Q: The target is a DUF192 domain-containing protein from Pseudoalteromonas, and the chain shown may be one domain of it. Its sequence is: MTCSVFNHQLKTTAGHTVCNLFIANTWWLRLRGLLGRTLSENDGLLITPCNSVHMLGMRYAIDVIYLNKQNTIIKIVKNLRPWQFSACGKACKVIELSIKNGNTKTLKVGDNLIIE
The binder is an antibody Fv, and its starting heavy and light variable domains are: VH: QVQLPESGPRLVKPSETLSLTCSVSGESISNRYAVWTWIRQHPGKGLEWIGNIYYSGSTVYSPSLKTRLTISIDTSKNQFYLRLNSATAADTAVYYCARVLFERVSPYEYGRGMDVWGQGTTVTVSS VL: DIVMTQSPLSLPVTPGEPASISCRSSQSLVDNDGDNALDWYLQKPGQSPQLLIYLASNRFSGVPDRFSGSGSGTYFTLKISRVEAEDVGVYYCMQTASDSVTFGQGTKVEIK

Computed backbone of the complex, before any changes:
């Protein structure tokens, strides 16, 4: 089977793809998060609604992008390591990405993202 | 081994707050793979989900109850709680707490379900 | 909310015979993982519910193999290949495909 569950896309307003995206929008999917998944370099997890990330039981580091209701970046956390915690009280969505994703280098707080 | 006894008043007057406690024994309530849940069963009727809480304090509430509902957790006491404000006779039910467990069955495959339930406690709302 | 409709609501059975219960949902229960987010529970008389089947077709640990689940999308079936006296009670389907959980109204299985 070659079908990937990362079948949405995260893009910049300029149309550049940041990653392929899995949307965890139910409490079961949010509970699982990345547990039992390998996150490839070009894949990301969108958790919604969500304003925090915990790394309990994780085996690898991730990058985290926090979004408000308008999909504006309001916080970026690079290299969040296993057993660490991060939160952003104003966030409504969280994006978790491979630390190897090169498309995030130009992203900054205040940028808008597009979820397709 | 894991047990979820419910406790609290069995009789609640209309307009008062229905308050219940679920005491978790046999494991830590801070289990990352678990969600803690309240469910009720009205007399002669089926099961109705109330809401759940993760050890972080994050909650999801039934839309029909959310304006009156608070679910909270105290990890130091290994307990989680139900508060339902402005009780009416329609809130008369057996109340259950349950664990939703996300069970690892292989490195890449997870099972899930409400695998442990409390014994249930009957709450009557009447004057 | 996703409406869950069970049929039949009452199912008298003779021990040793097969039984079948259906559950329909108002929307697809396929989640973003591609799983059918449908569980089956049994509530025996005087007891709390117990998990039988998760994700449409997976037997929970310790559940006898006479119980099987099947279906996808909006239509699901629980089958008991040979009913035993201990199988009496009310069977519920439950969905977790959305953020709100809903149960079917229950199917009472009783002897005779």
């Amino acid at each position: 089977m070659t079908c990937s569950v990362f079948n949405h896309q995260l893009k910049t307003t300029a149309g550049h793809t940041v990653c392929n995206l899995f949307i965890a929008n139910t409490w079961w999917l949010r509970l699982r998060g990345l547990l039992g998944r390998t996150l490839s370099e070009n894949d990301g997890l969108l958790i919604t609604p969500c304003n925090s990330v915990h790394m309990l039981g994780m085996r690898y580091a991730i990058d985290v992008i926090y979004l408000n209701k308008q999909n504006t970046i309001i916080k970026i956390v690079k290299n969040l390591r296993p057993w660490q915690f991060s939160a952003c009280g104003k966030a409504c969505k969280v994006i978790e990405l491979s630390i190897k994703n090169g498309n995030t280098k130009t992203l900054k707080v205040g940028d808008n993202l597009i979820i397709e | 081994q894991v047990q979820l006894p419910e406790s609290g008043p069995r009789l609640v007057k209309p307009s008062e707050t229905l308050s219940l406690t679920c005491s978790v024994s046999g494991e830590s309530i801070s289990n990352r793979y678990a969600v803690w849940t309240w469910i009720r069963q009205h007399p002669g009727k089926g099961l109705e989900w109330i809401g759940n809480i993760y050890y972080s304090g994050s909650t999801v509430y039934s839309p029909s109850l959310k304006t009156r509902l608070t679910i909270s957790i105290d990890t130091s006491k290994n307990q989680f709680y139900l508060r339902l404000n402005s009780a009416t006779a329609a809130d008369t039910a057996v109340y259950y707490c349950a664990r939703v467990l996300f069970e690892r069955v292989s490195p890449y495959e997870y099972g899930r379900g409400m695998d442990v339930w409390g014994q249930g406690t009957t709450v009557t709302v009447s004057s | 909310d996703i409406v869950m409709t069970q049929s039949p609501l009452s199912l008298p059975v003779t021990p040793g015979e097969p039984a079948s219960i259906s559950c329909r949902s108002s929307q697809s229960l396929v989640d973003n993982d591609g799983d059918n987010a449908l569980d089956w529970y049994l509530q025996k008389p005087g007891q709390s519910p117990q998990l039988l089947i998760y994700l449409a077709s997976n037997r929970f640990s310790g559940v006898p193999d006479r119980f099987s689940g099947s279906g996808s999308g909006t239509y699901f079936t629980l089958k008991i290949s040979r009913v035993e006296a201990e199988d009496v009670g009310v069977y519920y389907c439950m969905q977790t495909a959305s953020d709100s959980v809903t149960f079917g109204q229950g199917t009472k299985v009783e002897i005779k």
What does the site look like, and how far can the results be trusted?

A: The site is a greasy surface ringed with positive charge. Target W27, W28, L29 and L31 lie in helices, with F22, I23, A24 and L45 in strands nearby. Target R32, R37 and R59 supply the charge, and H54 and L56 add another edge. Everything here, structures and outcomes alike, is computed by a structure prediction model and has not been tested in the lab. The model cannot place the starting antibody reliably on the target. Residues are numbered sequentially along each chain. Each step is compared with the reference, the best design so far, which at first is the starting antibody.

Q: The first step combines heavy R32L with light T96I. Does it weaken binding?

A: Yes, it is predicted to, so the reference stays. Heavy R32 is in CDR-H1 and light T96 in CDR-L3. Neither version is placed reliably, so no contact explains the drop. Leucine gives up arginine's charge and hydrogen-bonding capacity, which may matter, but light T96I could share the blame.

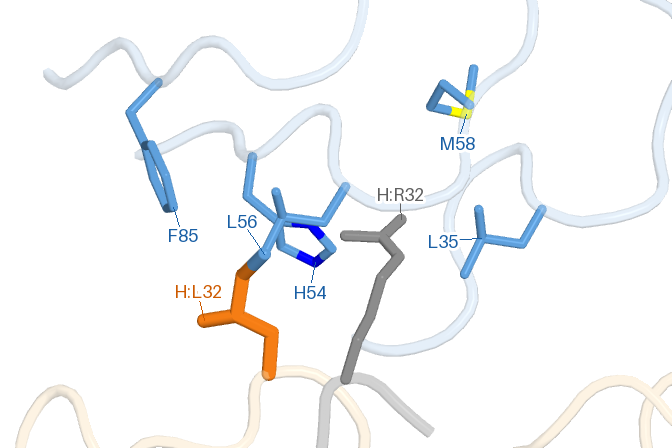
Close-up of heavy R32L, old side chain gray, new one orange and target residues blue, including L35, H54 and L56. Only one of the repeated predictions is pictured each time, with dashes for its possible hydrogen bonds; the discussion ignores those that don't recur across predictions.

Q: Next come heavy F102D and light D31L. In the computational model, do they tighten or loosen the complex with the target?

A: They loosen the modelled complex, and the reference is unchanged. Heavy F102 is in CDR-H3, light D31 in CDR-L1. The pose is too uncertain to assign contacts before or after. One mutation puts a charge where an aromatic ring was, the other a greasy chain where a charge was. Either reversal of polarity could be the cause.

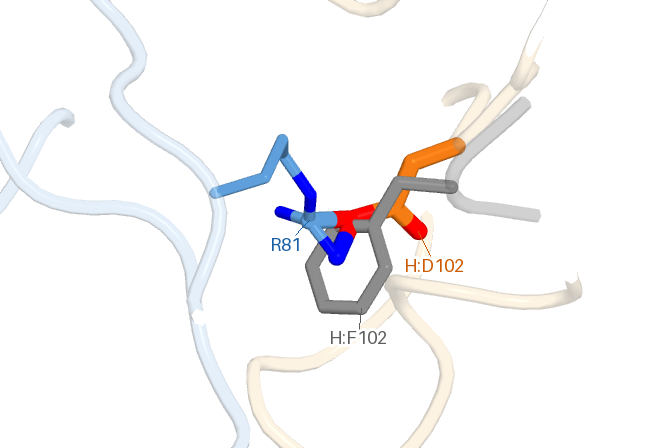
Close-up of heavy F102D, with the old binder laid onto the new pose and target R81 drawn.

Q: Claim: the heavy Y33F plus light D31Y variant and the reference bind the target about equally. True or false?

A: False; the variant is predicted to bind worse and is dropped. Heavy Y33, in CDR-H1, loses only its hydroxyl, while light D31 loses its negative charge for a bulky ring. No trustworthy contacts separate the two. Light D31 has now been replaced by leucine and by tyrosine, each time in a losing pair. Both remove the charge, so it may be useful there.

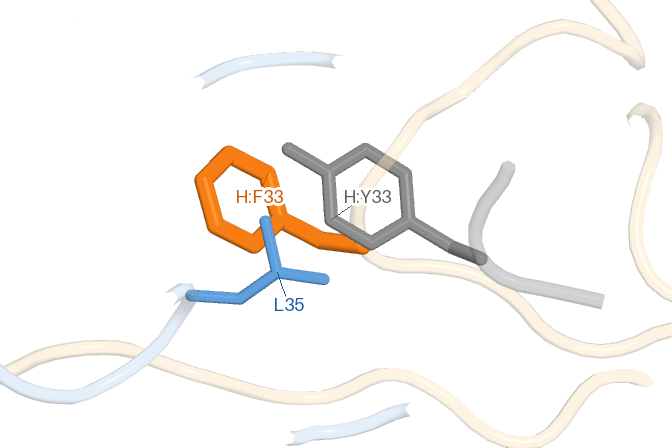
Close-up of heavy Y33F, with target L35 drawn.

Q: Do light D33N and light D99N together weaken binding?

A: Yes, the prediction is weaker binding, and neither is kept. Light D33 is in CDR-L1 and light D99 in CDR-L3. Asparagine is nearly the same size as aspartate but uncharged, so losing negative charge at one or both positions is a plausible cost beside an arginine-rich surface. The model shows no dependable contact for either residue, and the pair cannot say which one matters.

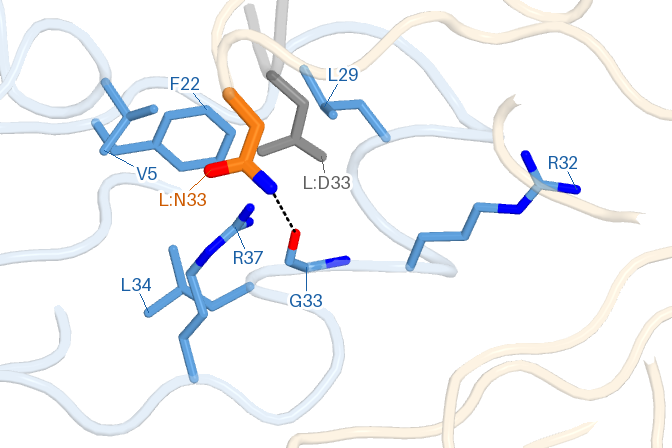
Close-up of light D33N, with target residues including F22, L29, R32 and R37 drawn.

Q: Heavy R32K and light S98G: does this step tighten or loosen the modelled complex?

A: It loosens it, according to the model, and the reference holds. Lysine keeps the positive charge at heavy 32, so charge alone may not be what arginine offers; its larger, flatter end group is also lost. Light S98G, in CDR-L3, removes a small polar side chain and may add flexibility. Contacts are again unresolved, so the cause stays open.

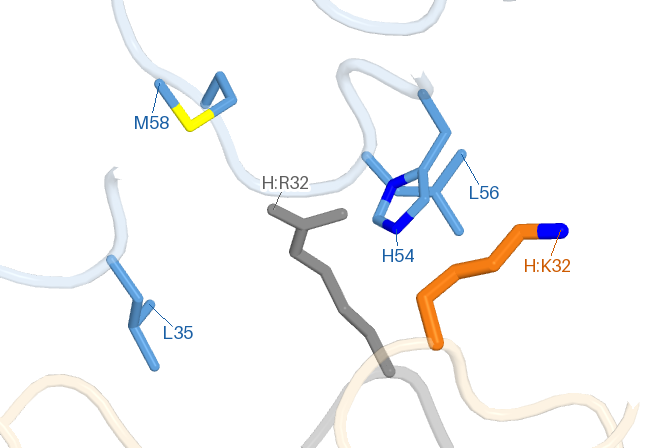
Close-up of heavy R32K, with target L35, H54, L56 and M58 drawn.

Q: Claim: with heavy Y110K and light N32P, the antibody binds about as well as the reference. True or false?

A: False; it is expected to bind worse, and the reference stands. Heavy Y110 sits in CDR-H3 and light N32 in CDR-L1. Lysine brings positive charge towards a target surface already rich in arginine, which could be unfavorable. Proline also removes asparagine's polar side chain and stiffens the loop. No reliable contacts show which change does the harm.

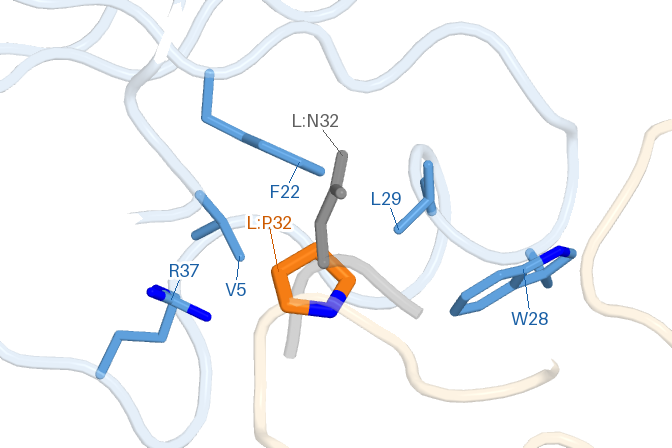
Close-up of light N32P, with the old binder laid onto the new pose and target residues including F22, W28 and L29 drawn.

Q: Does heavy L101M plus light D99A weaken binding?

A: Yes, in the predictions it does, and both mutations are discarded. Heavy L101M, in CDR-H3, swaps one greasy side chain for another. Light D99A is the more drastic change, removing both charge and polarity, so it is the likelier culprit, though the pair does not prove it. The model offers no settled contacts at either position.

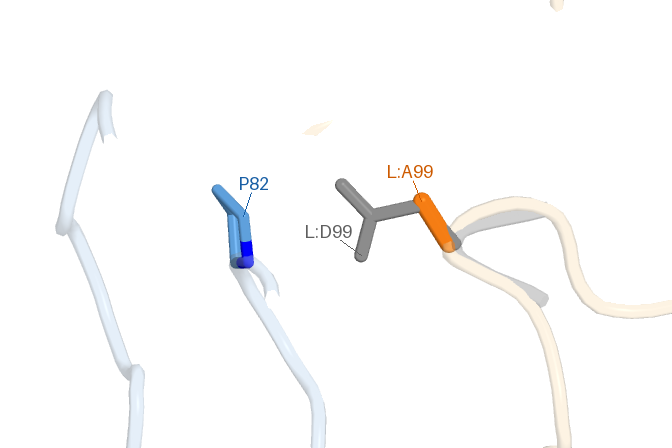
Close-up of light D99A, with the old binder laid onto the new pose and target P82 drawn.

Q: Now heavy Y108L and light D99Q. Tighter or looser?

A: Looser, by the model's estimate, so the reference remains. Glutamine at light 99 stays polar but is longer and uncharged. Asparagine, alanine and glutamine have now all appeared there in losing pairs, and what they share is the missing negative charge. Heavy Y108L, in CDR-H3, loses an aromatic ring and may contribute. Neither residue has a contact firm enough to decide.

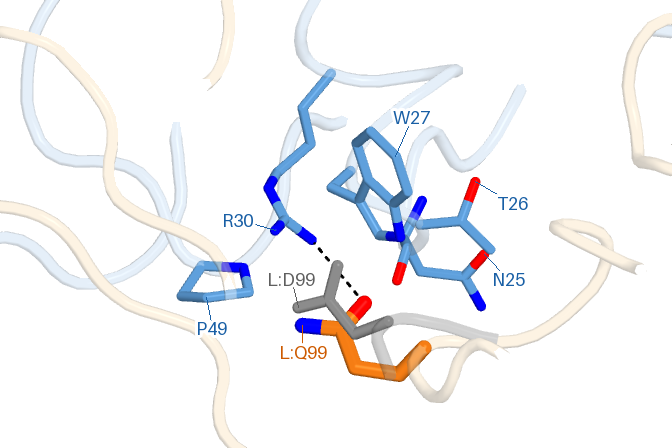
Close-up of light D99Q, with target residues including N25, T26 and W27 drawn.

Q: Claim: heavy R32Y plus light D31L leaves binding about equal to the reference. True or false?

A: False; predicted binding is worse, and nothing is carried forward. Tyrosine is large and can hydrogen-bond, but it lacks arginine's charge. Leucine, lysine and tyrosine have each now accompanied a loss at heavy 32. Light D31L also returns from an earlier losing pair, so the blame cannot be divided, and the uncertain pose does not help.

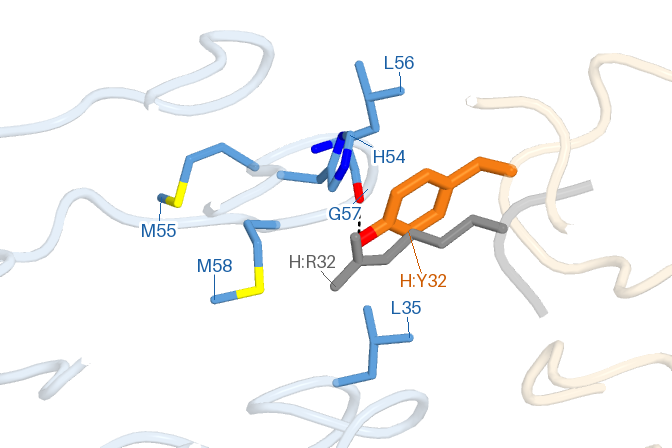
Close-up of heavy R32Y, with target residues including L35, H54 and L56 drawn.

Q: Does combining heavy Y54L with heavy R112K weaken binding?

A: Yes, it is predicted to, and the starting antibody is still the reference. Heavy Y54 is in CDR-H2 and R112 in CDR-H3. Leucine keeps a greasy surface but loses the ring and hydroxyl, which may cost something; lysine preserves R112's charge. No contact is placed well enough to show which change counts.

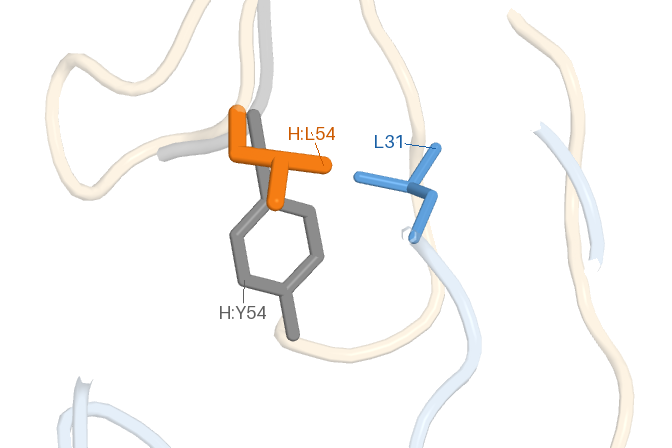
Close-up of heavy Y54L, with the old binder laid onto the new pose and target L31 drawn.

Q: Heavy S56T and heavy Y108Q: do they tighten or loosen the modelled complex?

A: They tighten it, and both are carried into a new reference. Threonine at heavy 56, in CDR-H2, makes only slight contact with target H54. Glutamine at heavy 108 has no lasting contact with the target. The contacts therefore do not explain the gain, and the two mutations are not tested apart.

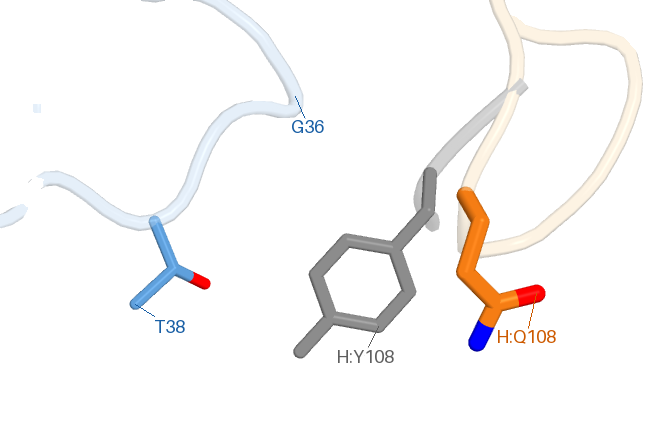
Close-up of heavy Y108Q, with target G36 and T38 drawn.

Q: Claim: adding heavy V60N and light D33F gives about the same binding as the reference. True or false?

A: False; the variant is predicted to bind better, and both mutations are kept. Heavy 60, in CDR-H2, rests against target W27 as valine and still does as asparagine. Light D33 touches target F22 and L29 and forms salt bridges with R32 and R37. Phenylalanine gives up those bridges but reaches F22, A24, L29, R32 and L45. Its greasy ring probably suits this pocket, although the pair shares the credit. The gain comes despite losses elsewhere: heavy R32 no longer hydrogen-bonds to the backbone of H54 or touches L56, and light N32 leaves F22.

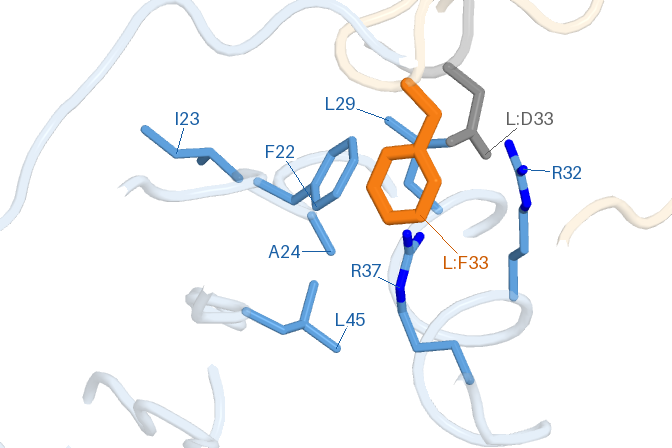
Close-up of light D33F, with target residues including F22, A24, L29, R32 and L45 drawn.

Q: Does heavy N60L together with light F33D weaken binding?

A: Yes, by a large margin in the predictions, so N60 and F33 stay. Light F33D restores the original aspartate, while heavy N60L is new. The model can no longer place the antibody reliably, and the contacts of N60 with target W27 and of F33 with its greasy neighbors are no longer supported. Losing the ring at light 33 is a reasonable suspect, but leucine at heavy 60 may be equally at fault.

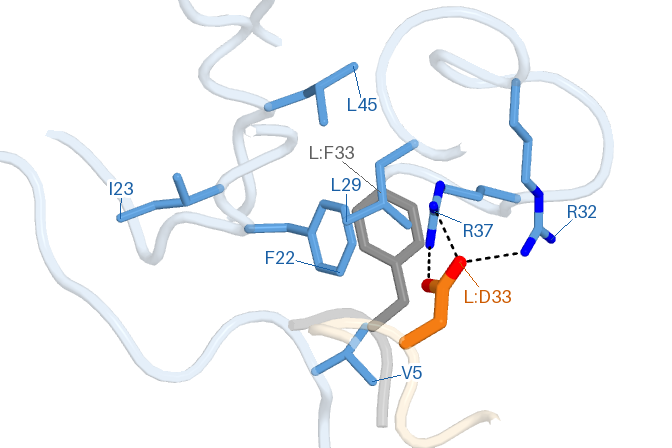
Close-up of light F33D, with target residues including F22, L29, R32 and L45 drawn.

Q: Heavy R104E and light A97V: tighter or looser?

A: Much tighter in the model, and both join the reference. Heavy R104, in CDR-H3, has no stable target contact. Glutamate there forms a salt bridge with target R59, and its side chain hydrogen-bonds to the backbone of G36. Swapping positive for negative beside an arginine is a likely source of gain. Light 97, in CDR-L3, only grazes target T26 before and after, so its contacts suggest no clear role. Heavy F102 also gains contact with W27, heavy Y110 with R32, and light N32 with L29.

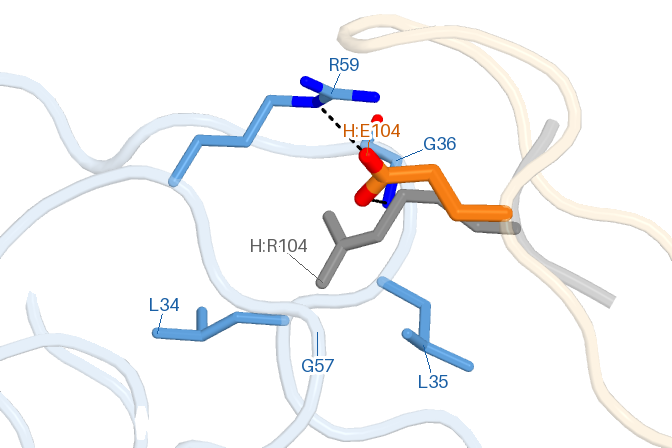
Close-up of heavy R104E, with the old binder laid onto the new pose and target residues including G36 and R59 drawn.

Q: Which design finishes best?

A: The last one, carrying heavy S56T, V60N, R104E and Y108Q with light D33F and A97V. It is predicted to bind far better than the start, with moderate confidence in its interface. Its sequences are: VH: QVQLPESGPRLVKPSETLSLTCSVSGESISNRYAVWTWIRQHPGKGLEWIGNIYYTGSTNYSPSLKTRLTISIDTSKNQFYLRLNSATAADTAVYYCARVLFEEVSPQEYGRGMDVWGQGTTVTVSS VL: DIVMTQSPLSLPVTPGEPASISCRSSQSLVDNFGDNALDWYLQKPGQSPQLLIYLASNRFSGVPDRFSGSGSGTYFTLKISRVEAEDVGVYYCMQTVSDSVTFGQGTKVEIK

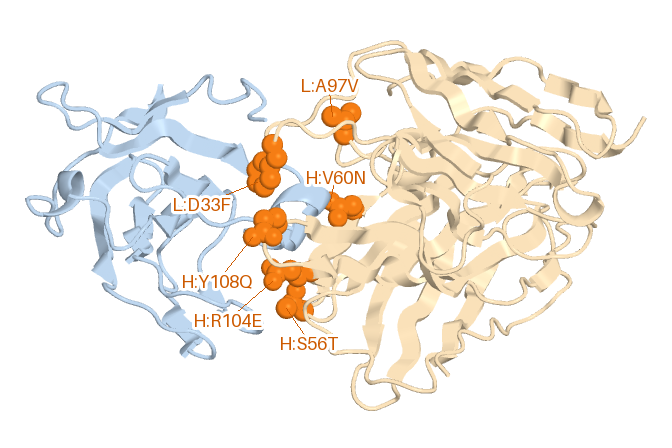
The whole final complex, target pale blue and binder pale orange, with the side chains that differ from the start as orange spheres.

Q: So what does this target want from a binder?

A: The predictions favor greasy, largely aromatic contacts at the center and well-placed polar or negative groups around them. Heavy F102 covers target W27, W28, L31 and R32, and light F33 fills the pocket around F22, L29 and L45. At the edge, heavy E104 pairs with R59, and light D35 with R32. Light D99 hydrogen-bonds through its side chain to the backbone of W27, which fits the losses seen when its charge is removed. Heavy R32 reaches H54 and L56, and every replacement tried there sits in a losing pair.

The predictions advise against a positive residue at heavy 104, and against giving up light D31, light D99 or heavy R32 without good reason. At light 33, a ring looks better than aspartate; at heavy 60, asparagine looks safer than leucine. These last lessons rest on paired mutations, so single changes would be needed to confirm them.